# Design review: a minibinder against trehalose 6-phosphate phosphatase

This site on trehalose 6-phosphate phosphatase posed a problem of mixed chemistry: a binder had to cover nonpolar prolines and leucines while accommodating the polar and charged groups beside them. All structures and outcomes here were computed, and none was measured.

Target sequence: MADLHSPLPSPPLLDDACALFLDVDGTLIDFAHTPEAVQLLPEVRDAIARLSERLGGAVALVSGRPLSQLDALFAPLLLPAAGLHGHELRSDAAARAAMPQDTSEWLHGLHKRAAALTHQHPGVLVEDKGVSVALHWRAQPLAGPDVLAFAQQEIAALSGYRLQPGDHVVEFVPEGSNKGLAVEQLMQQPAFAGRTPVFVGDDLTDEFGFQAANRLGGWSVLVGDRAQTDARFRVSGTAAVHAWLQRSAHTA

Starting binder, 65 residues: MTVDEMIEMVEKIIEKLSKIYKKMENSGDASDEAIDFVDEMIQLLLDLLFLLLEERNEEQRKKKQ

Co-folded model of the target and the binder:
Amino acid sequence: MADLHSPLPSPPLLDDACALFLDVDGTLIDFAHTPEAVQLLPEVRDAIARLSERLGGAVALVSGRPLSQLDALFAPLLLPAAGLHGHELRSDAAARAAMPQDTSEWLHGLHKRAAALTHQHPGVLVEDKGVSVALHWRAQPLAGPDVLAFAQQEIAALSGYRLQPGDHVVEFVPEGSNKGLAVEQLMQQPAFAGRTPVFVGDDLTDEFGFQAANRLGGWSVLVGDRAQTDARFRVSGTAAVHAWLQRSAHTA
Amino acid sequence: MTVDEMIEMVEKIIEKLSKIYKKMENSGDASDEAIDFVDEMIQLLLDLLFLLLEERNEEQRKKKQ
Repeated sequence: MADLHSPLPSPPLLDDACALFLDVDGTLIDFAHTPEAVQLLPEVRDAIARLSERLGGAVALVSGRPLSQLDALFAPLLLPAAGLHGHELRSDAAARAAMPQDTSEWLHGLHKRAAALTHQHPGVLVEDKGVSVALHWRAQPLAGPDVLAFAQQEIAALSGYRLQPGDHVVEFVPEGSNKGLAVEQLMQQPAFAGRTPVFVGDDLTDEFGFQAANRLGGWSVLVGDRAQTDARFRVSGTAAVHAWLQRSAHTA
Repeated sequence: MTVDEMIEMVEKIIEKLSKIYKKMENSGDASDEAIDFVDEMIQLLLDLLFLLLEERNEEQRKKKQ
């Protein structure tokens, strides 16, 4: 973008050389009060399926949702995907997310070691996301110091993981995981390799995806109106994304 | 002031705020908004504590090298 004071232009339609990376919440579907209330419009799913076929399978989801929720939302369509903001990666539609055996054993043992914490603080929740685990204390606000102390002891024994604090939550996440790394890793797969990456998203975590797509010679689409962005194009909201996907799928 | 001294101070403040939170919650005199405010202050201090613990861990790593 050459002029920082100009609004970003609308994106061109996808061509046959593209690889498409899609955020979900705020991009394909509107935010809801609960994740379970969210629905994907059948016509949007159909457009994505046609685009995936046209692009030789080079369509992936890059989302904060776990892969299990993405699969349920898009069923029967199964796509390459990066869940949990890039911490769960499925590089092939048929593949499971890979996790080292030592990490799997540690994560399993974490639930047992957390039992004392949850008995002392019954409102603390242990959320198993597969490759990551989150400890929540919003329901017991005074548990925070004990949860943090527990997490600090546990992370010392786990190489390749880090703690990610949040609002009344701390999460054990794999290091180096983010939406940008997911794009780079997916672009190494046969279906994606050599294509022009296009990343579409609305959230600040999607800025990592925009940066990766741009670096790899592609481009990026912001959904919404954030003034500071690395995106090259912009659309107004989810309805505009739907129309763009349908037109792109049809023009093939 | 050392990172260890900062950690000890933050932990002490969290302890004091936690006692205030318990008193407010038990008394019934404090508004929900005031109780939520104290919770937010505790959460902010936990964010700070996390950063200080990361700094201490990095300092200890460098000393072993």

The binder's second helix supplied most starting contacts, reaching a target helix (Pro141 through Gln152), strand residues Leu163 and Pro165, and loop residues Trp137 and His168. Each variant was built on the best design so far, called the template. All swaps were in the binder, and residues numbered above 65 belong to the target.

## Ile14 to Asn, Gln43 to Glu, Leu53 to Ile

Ile14 grazed Pro145, Gln43 rested against His168, and Leu53 covered Leu148 and Gln152. Predicted binding after these swaps was much weaker. No reliable binding position emerged. One possible cause was repulsion between Glu43 and the nearby Asp167.

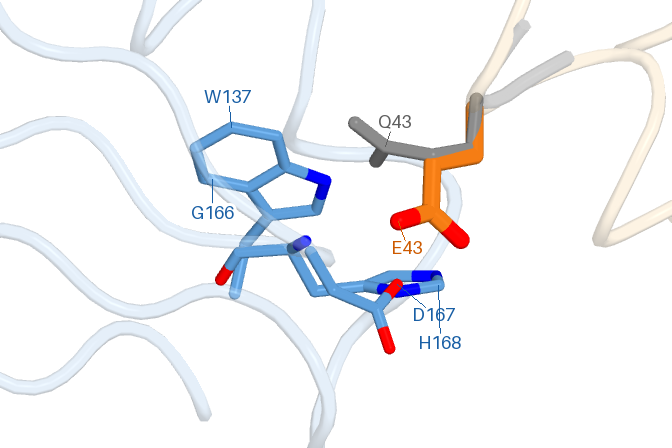
Gln43 to Glu, overlaid on the template's pose near Asp167 and His168, with the old side chain gray, the new one orange and target residues blue. Here and below, any dashes link polar atoms that lie close in one sampled model; the discussion ignores those that don't recur across predictions.

## Tyr21 to Met, Lys22 to Glu, Gln43 to Asn

Tyr21 contacted Pro141 and Leu142, Lys22 met Leu142, and Gln43 met His168. This variant was predicted to bind the target far worse. Its placement was uncertain, and the effects of ring removal, charge reversal and a shorter amide could not be separated.

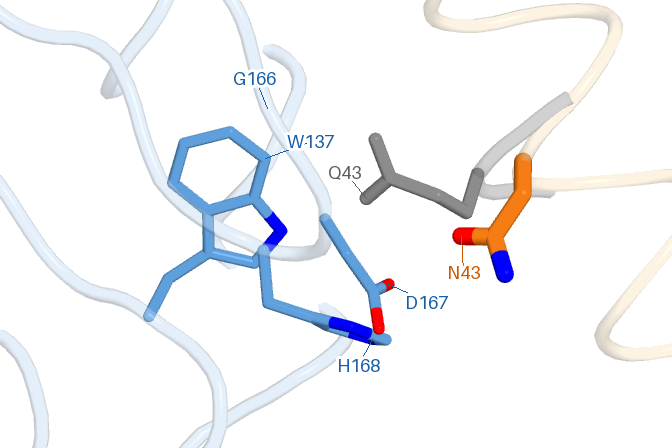
Gln43 to Asn beside target Trp137, Asp167 and His168.

## Tyr21 to Lys, Lys22 to Tyr, Leu53 to Ala

Tyr21 and Lys22 lay at the Leu142 end of the target helix, and Leu53 at the Gln152 end. Against the target, this form performed far worse than the template in the model. It found no dependable pose, perhaps partly because alanine was too small to cover Leu148.

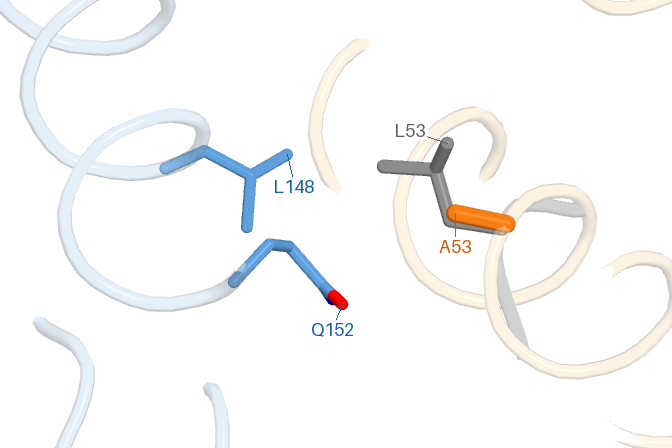
Leu53 to Ala, overlaid on the template's pose beside target Leu148 and Gln152.

## Ser18 to Tyr, Leu46 to Met, Asp47 to Ser

Ser18 brushed Leu142, Leu46 sat against Trp137, Gly144 and Pro145, and Asp47 had no consistent partner. The swaps yielded a binder expected to grip less firmly than the template.

Tyr18 reached Pro141 and Leu142, and Met46 added Leu148, but the binder shifted. It gained contacts with Pro145 and Ala149, while Tyr21 left Pro141 and Leu142 and Asp39 left Pro141. The bulky new tyrosine may have forced a poorer overall fit.

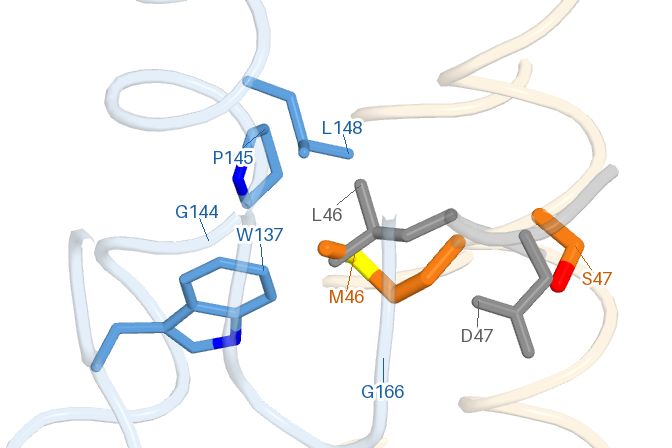
Leu46 to Met and Asp47 to Ser near target Trp137, Pro145, Leu148 and Gly166.

## Ile42 to Leu, Gln43 to Lys, Leu53 to Glu

Ile42 skimmed Leu142, Gln43 contacted His168, and Leu53 lay over Leu148 and Gln152. Computed binding after these swaps was much weaker. The model could not place the binder confidently. Burying a carboxylate against Leu148 would cost hydration, which may have contributed.

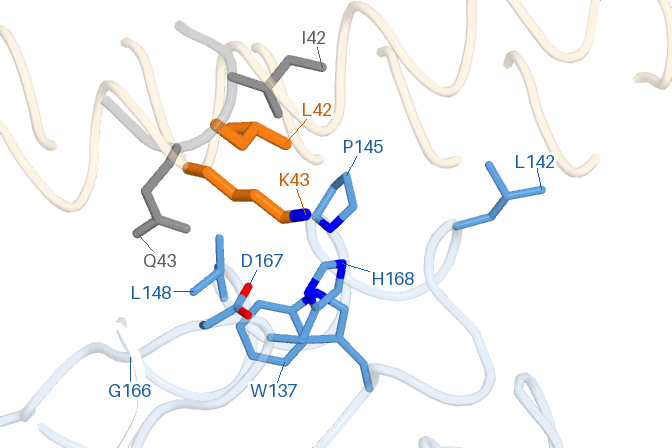
Gln43 to Lys and Ile42 to Leu near target Leu142, Asp167 and His168.

## Ile14 to Phe, Ser18 to Trp, Leu53 to Tyr

Ile14 and Ser18 lightly touched Pro145 and Leu142, respectively, while Leu53 met Leu148 and Gln152. The aromatic variant was predicted to bind far worse. No convincing complex formed, possibly because the large rings crowded the target helix.

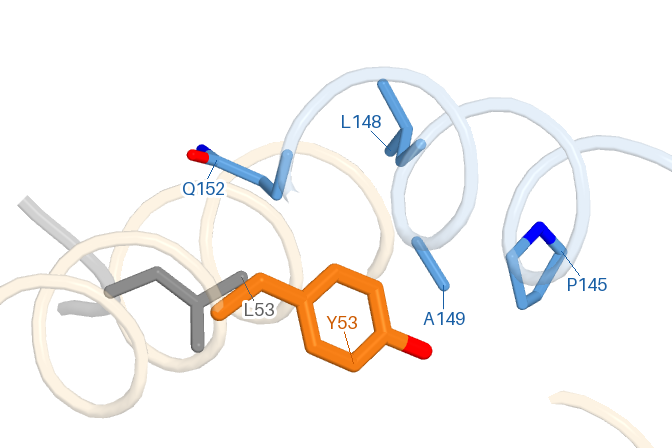
Leu53 to Tyr beside target Leu148, Ala149 and Gln152.

## Glu11 to Lys, Ser18 to Val, Leu46 to His

Glu11 had no lasting target contact, Ser18 grazed Leu142, and Leu46 contacted Trp137, Gly144 and Pro145. This form performed better than the template in the prediction, and all three swaps were carried forward.

Lys11 lay against Pro145, and Val18 covered Pro141 and Leu142, which Tyr21 released. His46 hydrogen-bonded to Trp137 and nestled against both it and His168. Asp39 traded Pro141 for a salt bridge with Arg138, Gln43 gained Asp167, and Leu49 gained Pro145. Histidine's polar ring plausibly suited the aromatic loop residues, and compact valine the nonpolar patch, although no swap was tested alone.

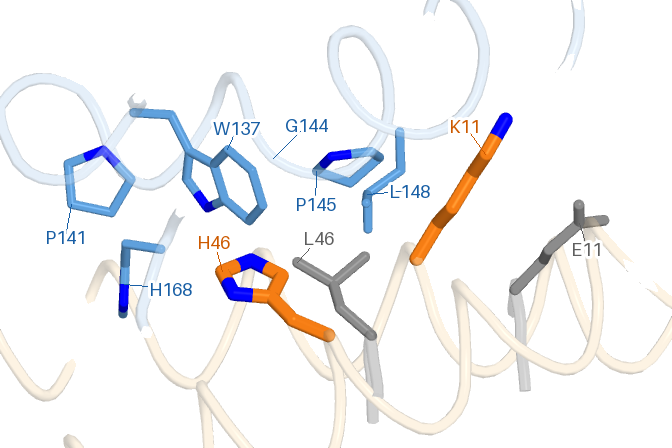
Leu46 to His and Glu11 to Lys near target Trp137, Pro145 and His168.

## Gln43 to Asn, Asp47 to Ile, Glu54 to Arg

Gln43 now touched Asp167 and hydrogen-bonded to the Gly166 backbone and to the backbone and side chain of His168. Asp47 lacked a steady partner, and Glu54 brushed Gln152. The swaps yielded a binder predicted to grip more firmly, and it became the template.

Asn43 kept the Asp167 contact and the His168 backbone bond, Ile47 met Pro165, and Arg54 remained peripheral. Leu53 gained Ala149, and the Phe50 backbone replaced Asn57 as a hydrogen-bond partner of Gln152. Covering Pro165 probably helped, as might removing an acid near Asp167, but the credit belonged to the set.

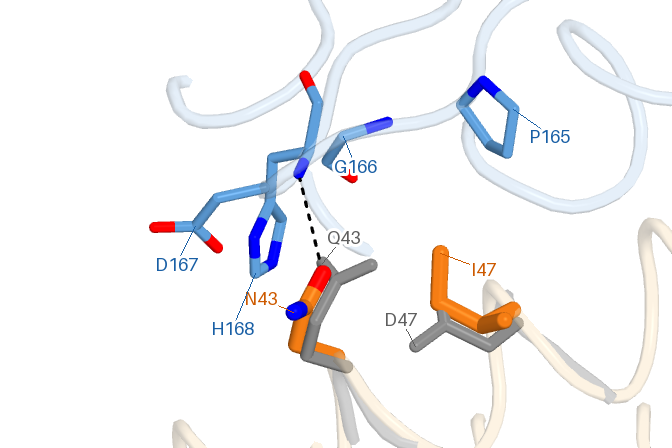
Gln43 to Asn and Asp47 to Ile along target Pro165, Gly166, Asp167 and His168.

## Leu49 to His, Phe50 to Gln, Arg54 to Gly

Leu49 covered Pro145 and Leu148, Phe50 spanned Leu148, Leu163 and Pro165, and Arg54 skimmed Gln152. Modelled binding after these swaps was much weaker. The binder had no well-defined position. Polar groups likely matched this hydrophobic patch poorly, and glycine may have loosened the helix.

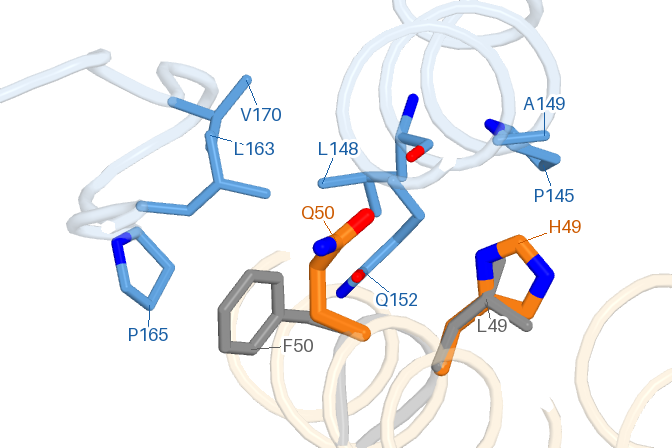
Phe50 to Gln and Leu49 to His, overlaid on the template's pose near target Pro145, Leu148, Leu163 and Pro165.

## Ile14 to Glu, Lys22 to Thr, Asn57 to Gln

The old contacts were all faint: Ile14 with Pro145, Lys22 with Gln140 and Leu142, and Asn57 with Gln152. The variant was predicted to bind far worse.

Gln57 hydrogen-bonded to Gln152, but Phe50 lost its bond there. Thr22 had no steady contact, and His46 exchanged His168 for Gly144. Glu14 pressed against Pro145, where a charge on nonpolar surface may have outweighed the new bonds.

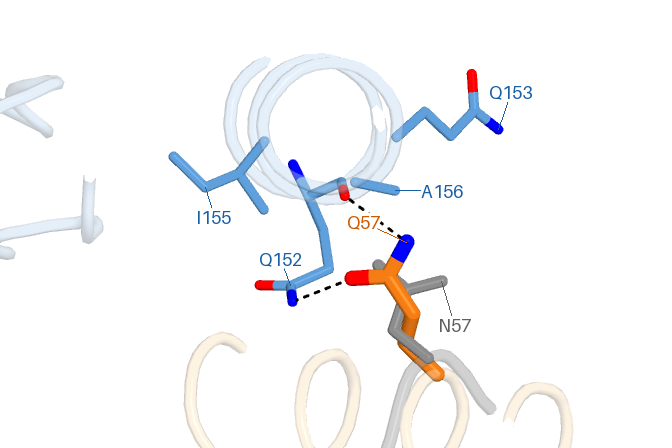
Asn57 to Gln beside target Gln152, Gln153, Ile155 and Ala156.

## Val10 to Thr, Leu44 to Ser, Asn57 to Pro

Val10 and Leu44 had no regular target partners, and Asn57 grazed Gln152. This form was computed to perform worse than the template. None of the new residues engaged the target, and His46 again exchanged His168 for Gly144. All three replacements tend to weaken helices, so the cost may have lain in the binder's own fold.

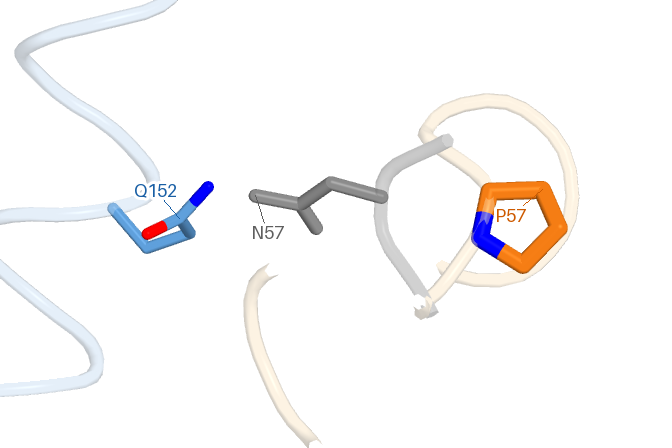
Asn57 to Pro near target Gln152.

## Ile14 to Met, Leu53 to His, Asn57 to Glu

Leu53 sat against Leu148, Ala149 and Gln152, while Ile14 brushed Pro145 and Asn57 brushed Gln152. The swaps yielded a binder expected to grip far less firmly. It could not be positioned reliably, perhaps because histidine fitted leucine's largely nonpolar seat poorly.

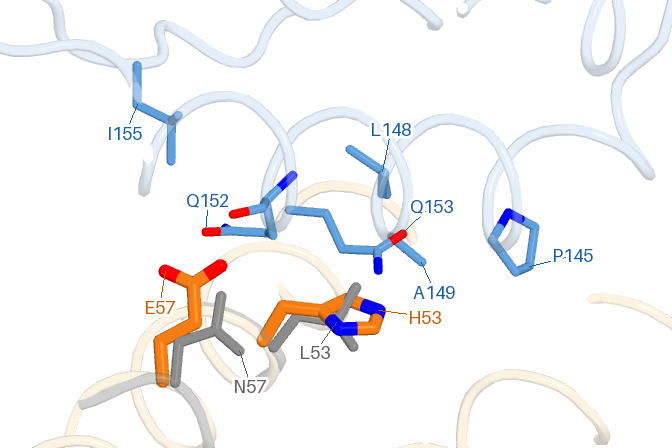
Leu53 to His and Asn57 to Glu, overlaid on the template's pose near target Leu148, Ala149 and Gln152.

## Met6 to Lys, Ile13 to Leu, Glu15 to Lys

Met6 and Ile13 made no sustained target contact, and Glu15 just reached Leu142. Predicted binding after these swaps was about the same, so the template stayed. Lys15 settled against Leu142, but this extra contact apparently added little.

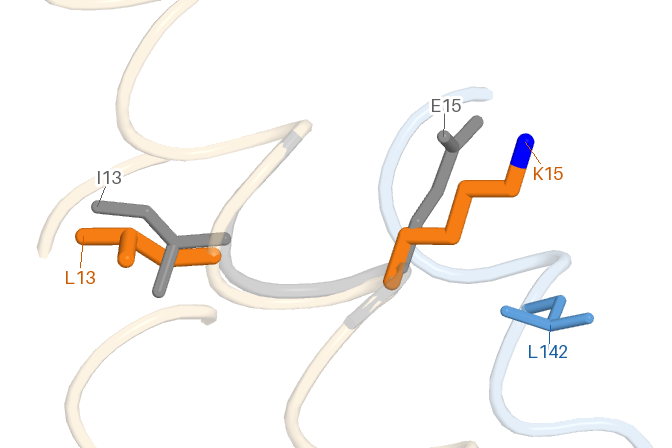
Glu15 to Lys and Ile13 to Leu, with target Leu142.

## Ile47 to Tyr, Phe50 to His, Arg54 to Tyr

Ile47 contacted Pro165, Phe50 bridged Leu148, Leu163 and Pro165, and Arg54 grazed Gln152. The variant bound the target far worse in the model. Both tyrosines kept their predecessors' contacts. His50 retained Leu163 and Pro165 and hydrogen-bonded to Gln152 but lost Leu148, suggesting that a polar bond could not replace hydrophobic coverage.

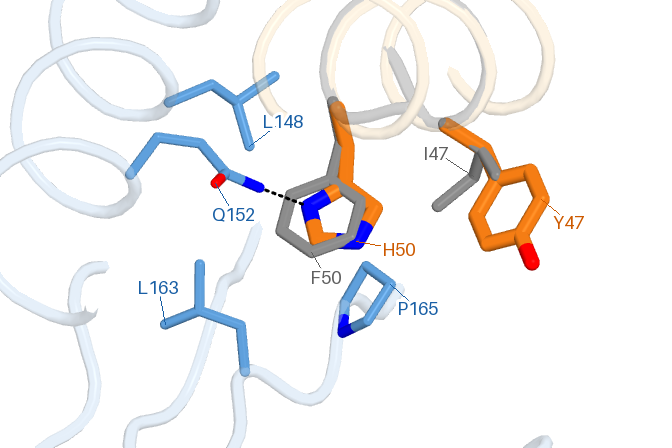
Phe50 to His and Ile47 to Tyr near target Leu148, Gln152, Leu163 and Pro165, with the template overlaid on the new pose.

## Glu15 to Val, Lys22 to Val, Phe50 to Tyr

Glu15 and Lys22 made glancing contacts around Leu142, while Phe50 occupied the patch of Leu148, Leu163 and Pro165. This form was predicted to perform far worse than the template. The binder moved, placing Tyr50 against Leu204, Glu207 and Phe208 and Val15 near Pro174 and Gly176, while His46 lost His168. The original patch may have had no room for tyrosine's hydroxyl, though the valines could also have disturbed the first helix.

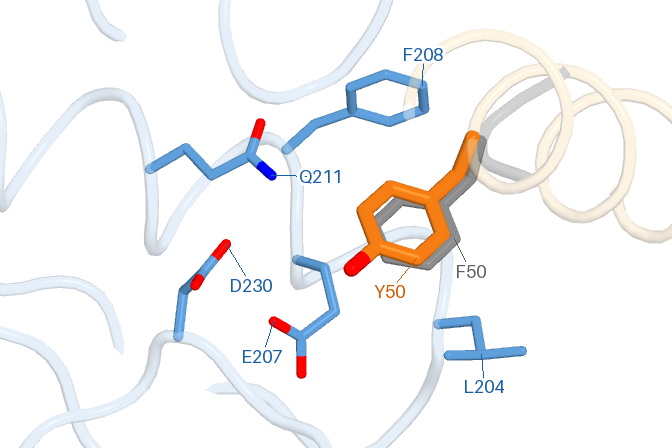
Phe50 to Tyr near target Leu204, Glu207 and Phe208, with the template overlaid on the new pose.

## The resulting design

The best design combined Glu11 to Lys, Ser18 to Val, Gln43 to Asn, Leu46 to His, Asp47 to Ile and Glu54 to Arg. It was predicted to bind far better than the starting binder, with a confidently modelled interface.

Final sequence: MTVDEMIEMVKKIIEKLVKIYKKMENSGDASDEAIDFVDEMINLLHILLFLLLRERNEEQRKKKQ

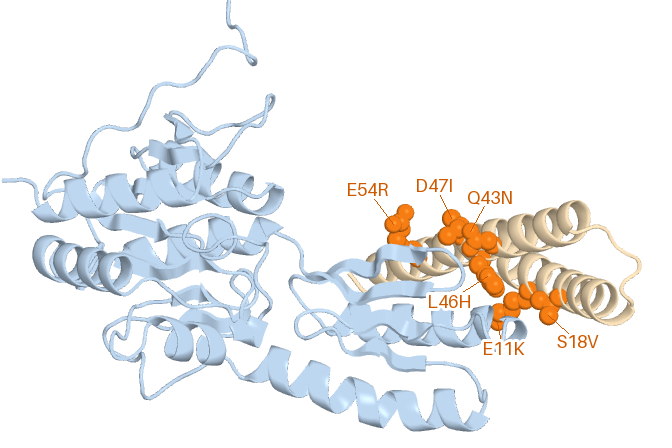
The final complex, with the target pale blue, the binder pale orange and side chains changed from the start as orange spheres.

## What this target wants

The predictions favored a hydrophobic center on the binder's second helix: Ile47 on Pro165, Phe50 across Leu148, Leu163 and Pro165, and Leu49 and Leu53 along the target helix. Beside it they favored polar partners for the loops, with Asp39 at Arg138, Asn43 at the His168 backbone and His46 at Trp137. On the first helix, compact Val18 covered Pro141 and Leu142, and the long Lys11 side chain reached Pro145.

The predictions disfavored every variant that replaced Ile14, Lys22, Phe50 or Leu53, even conservatively, as well as those with a charge at position 43, a large ring at 18, or glycine or proline late in the second helix. Because swaps always came in groups, these cautions apply to combinations and do not establish the cost of any single swap.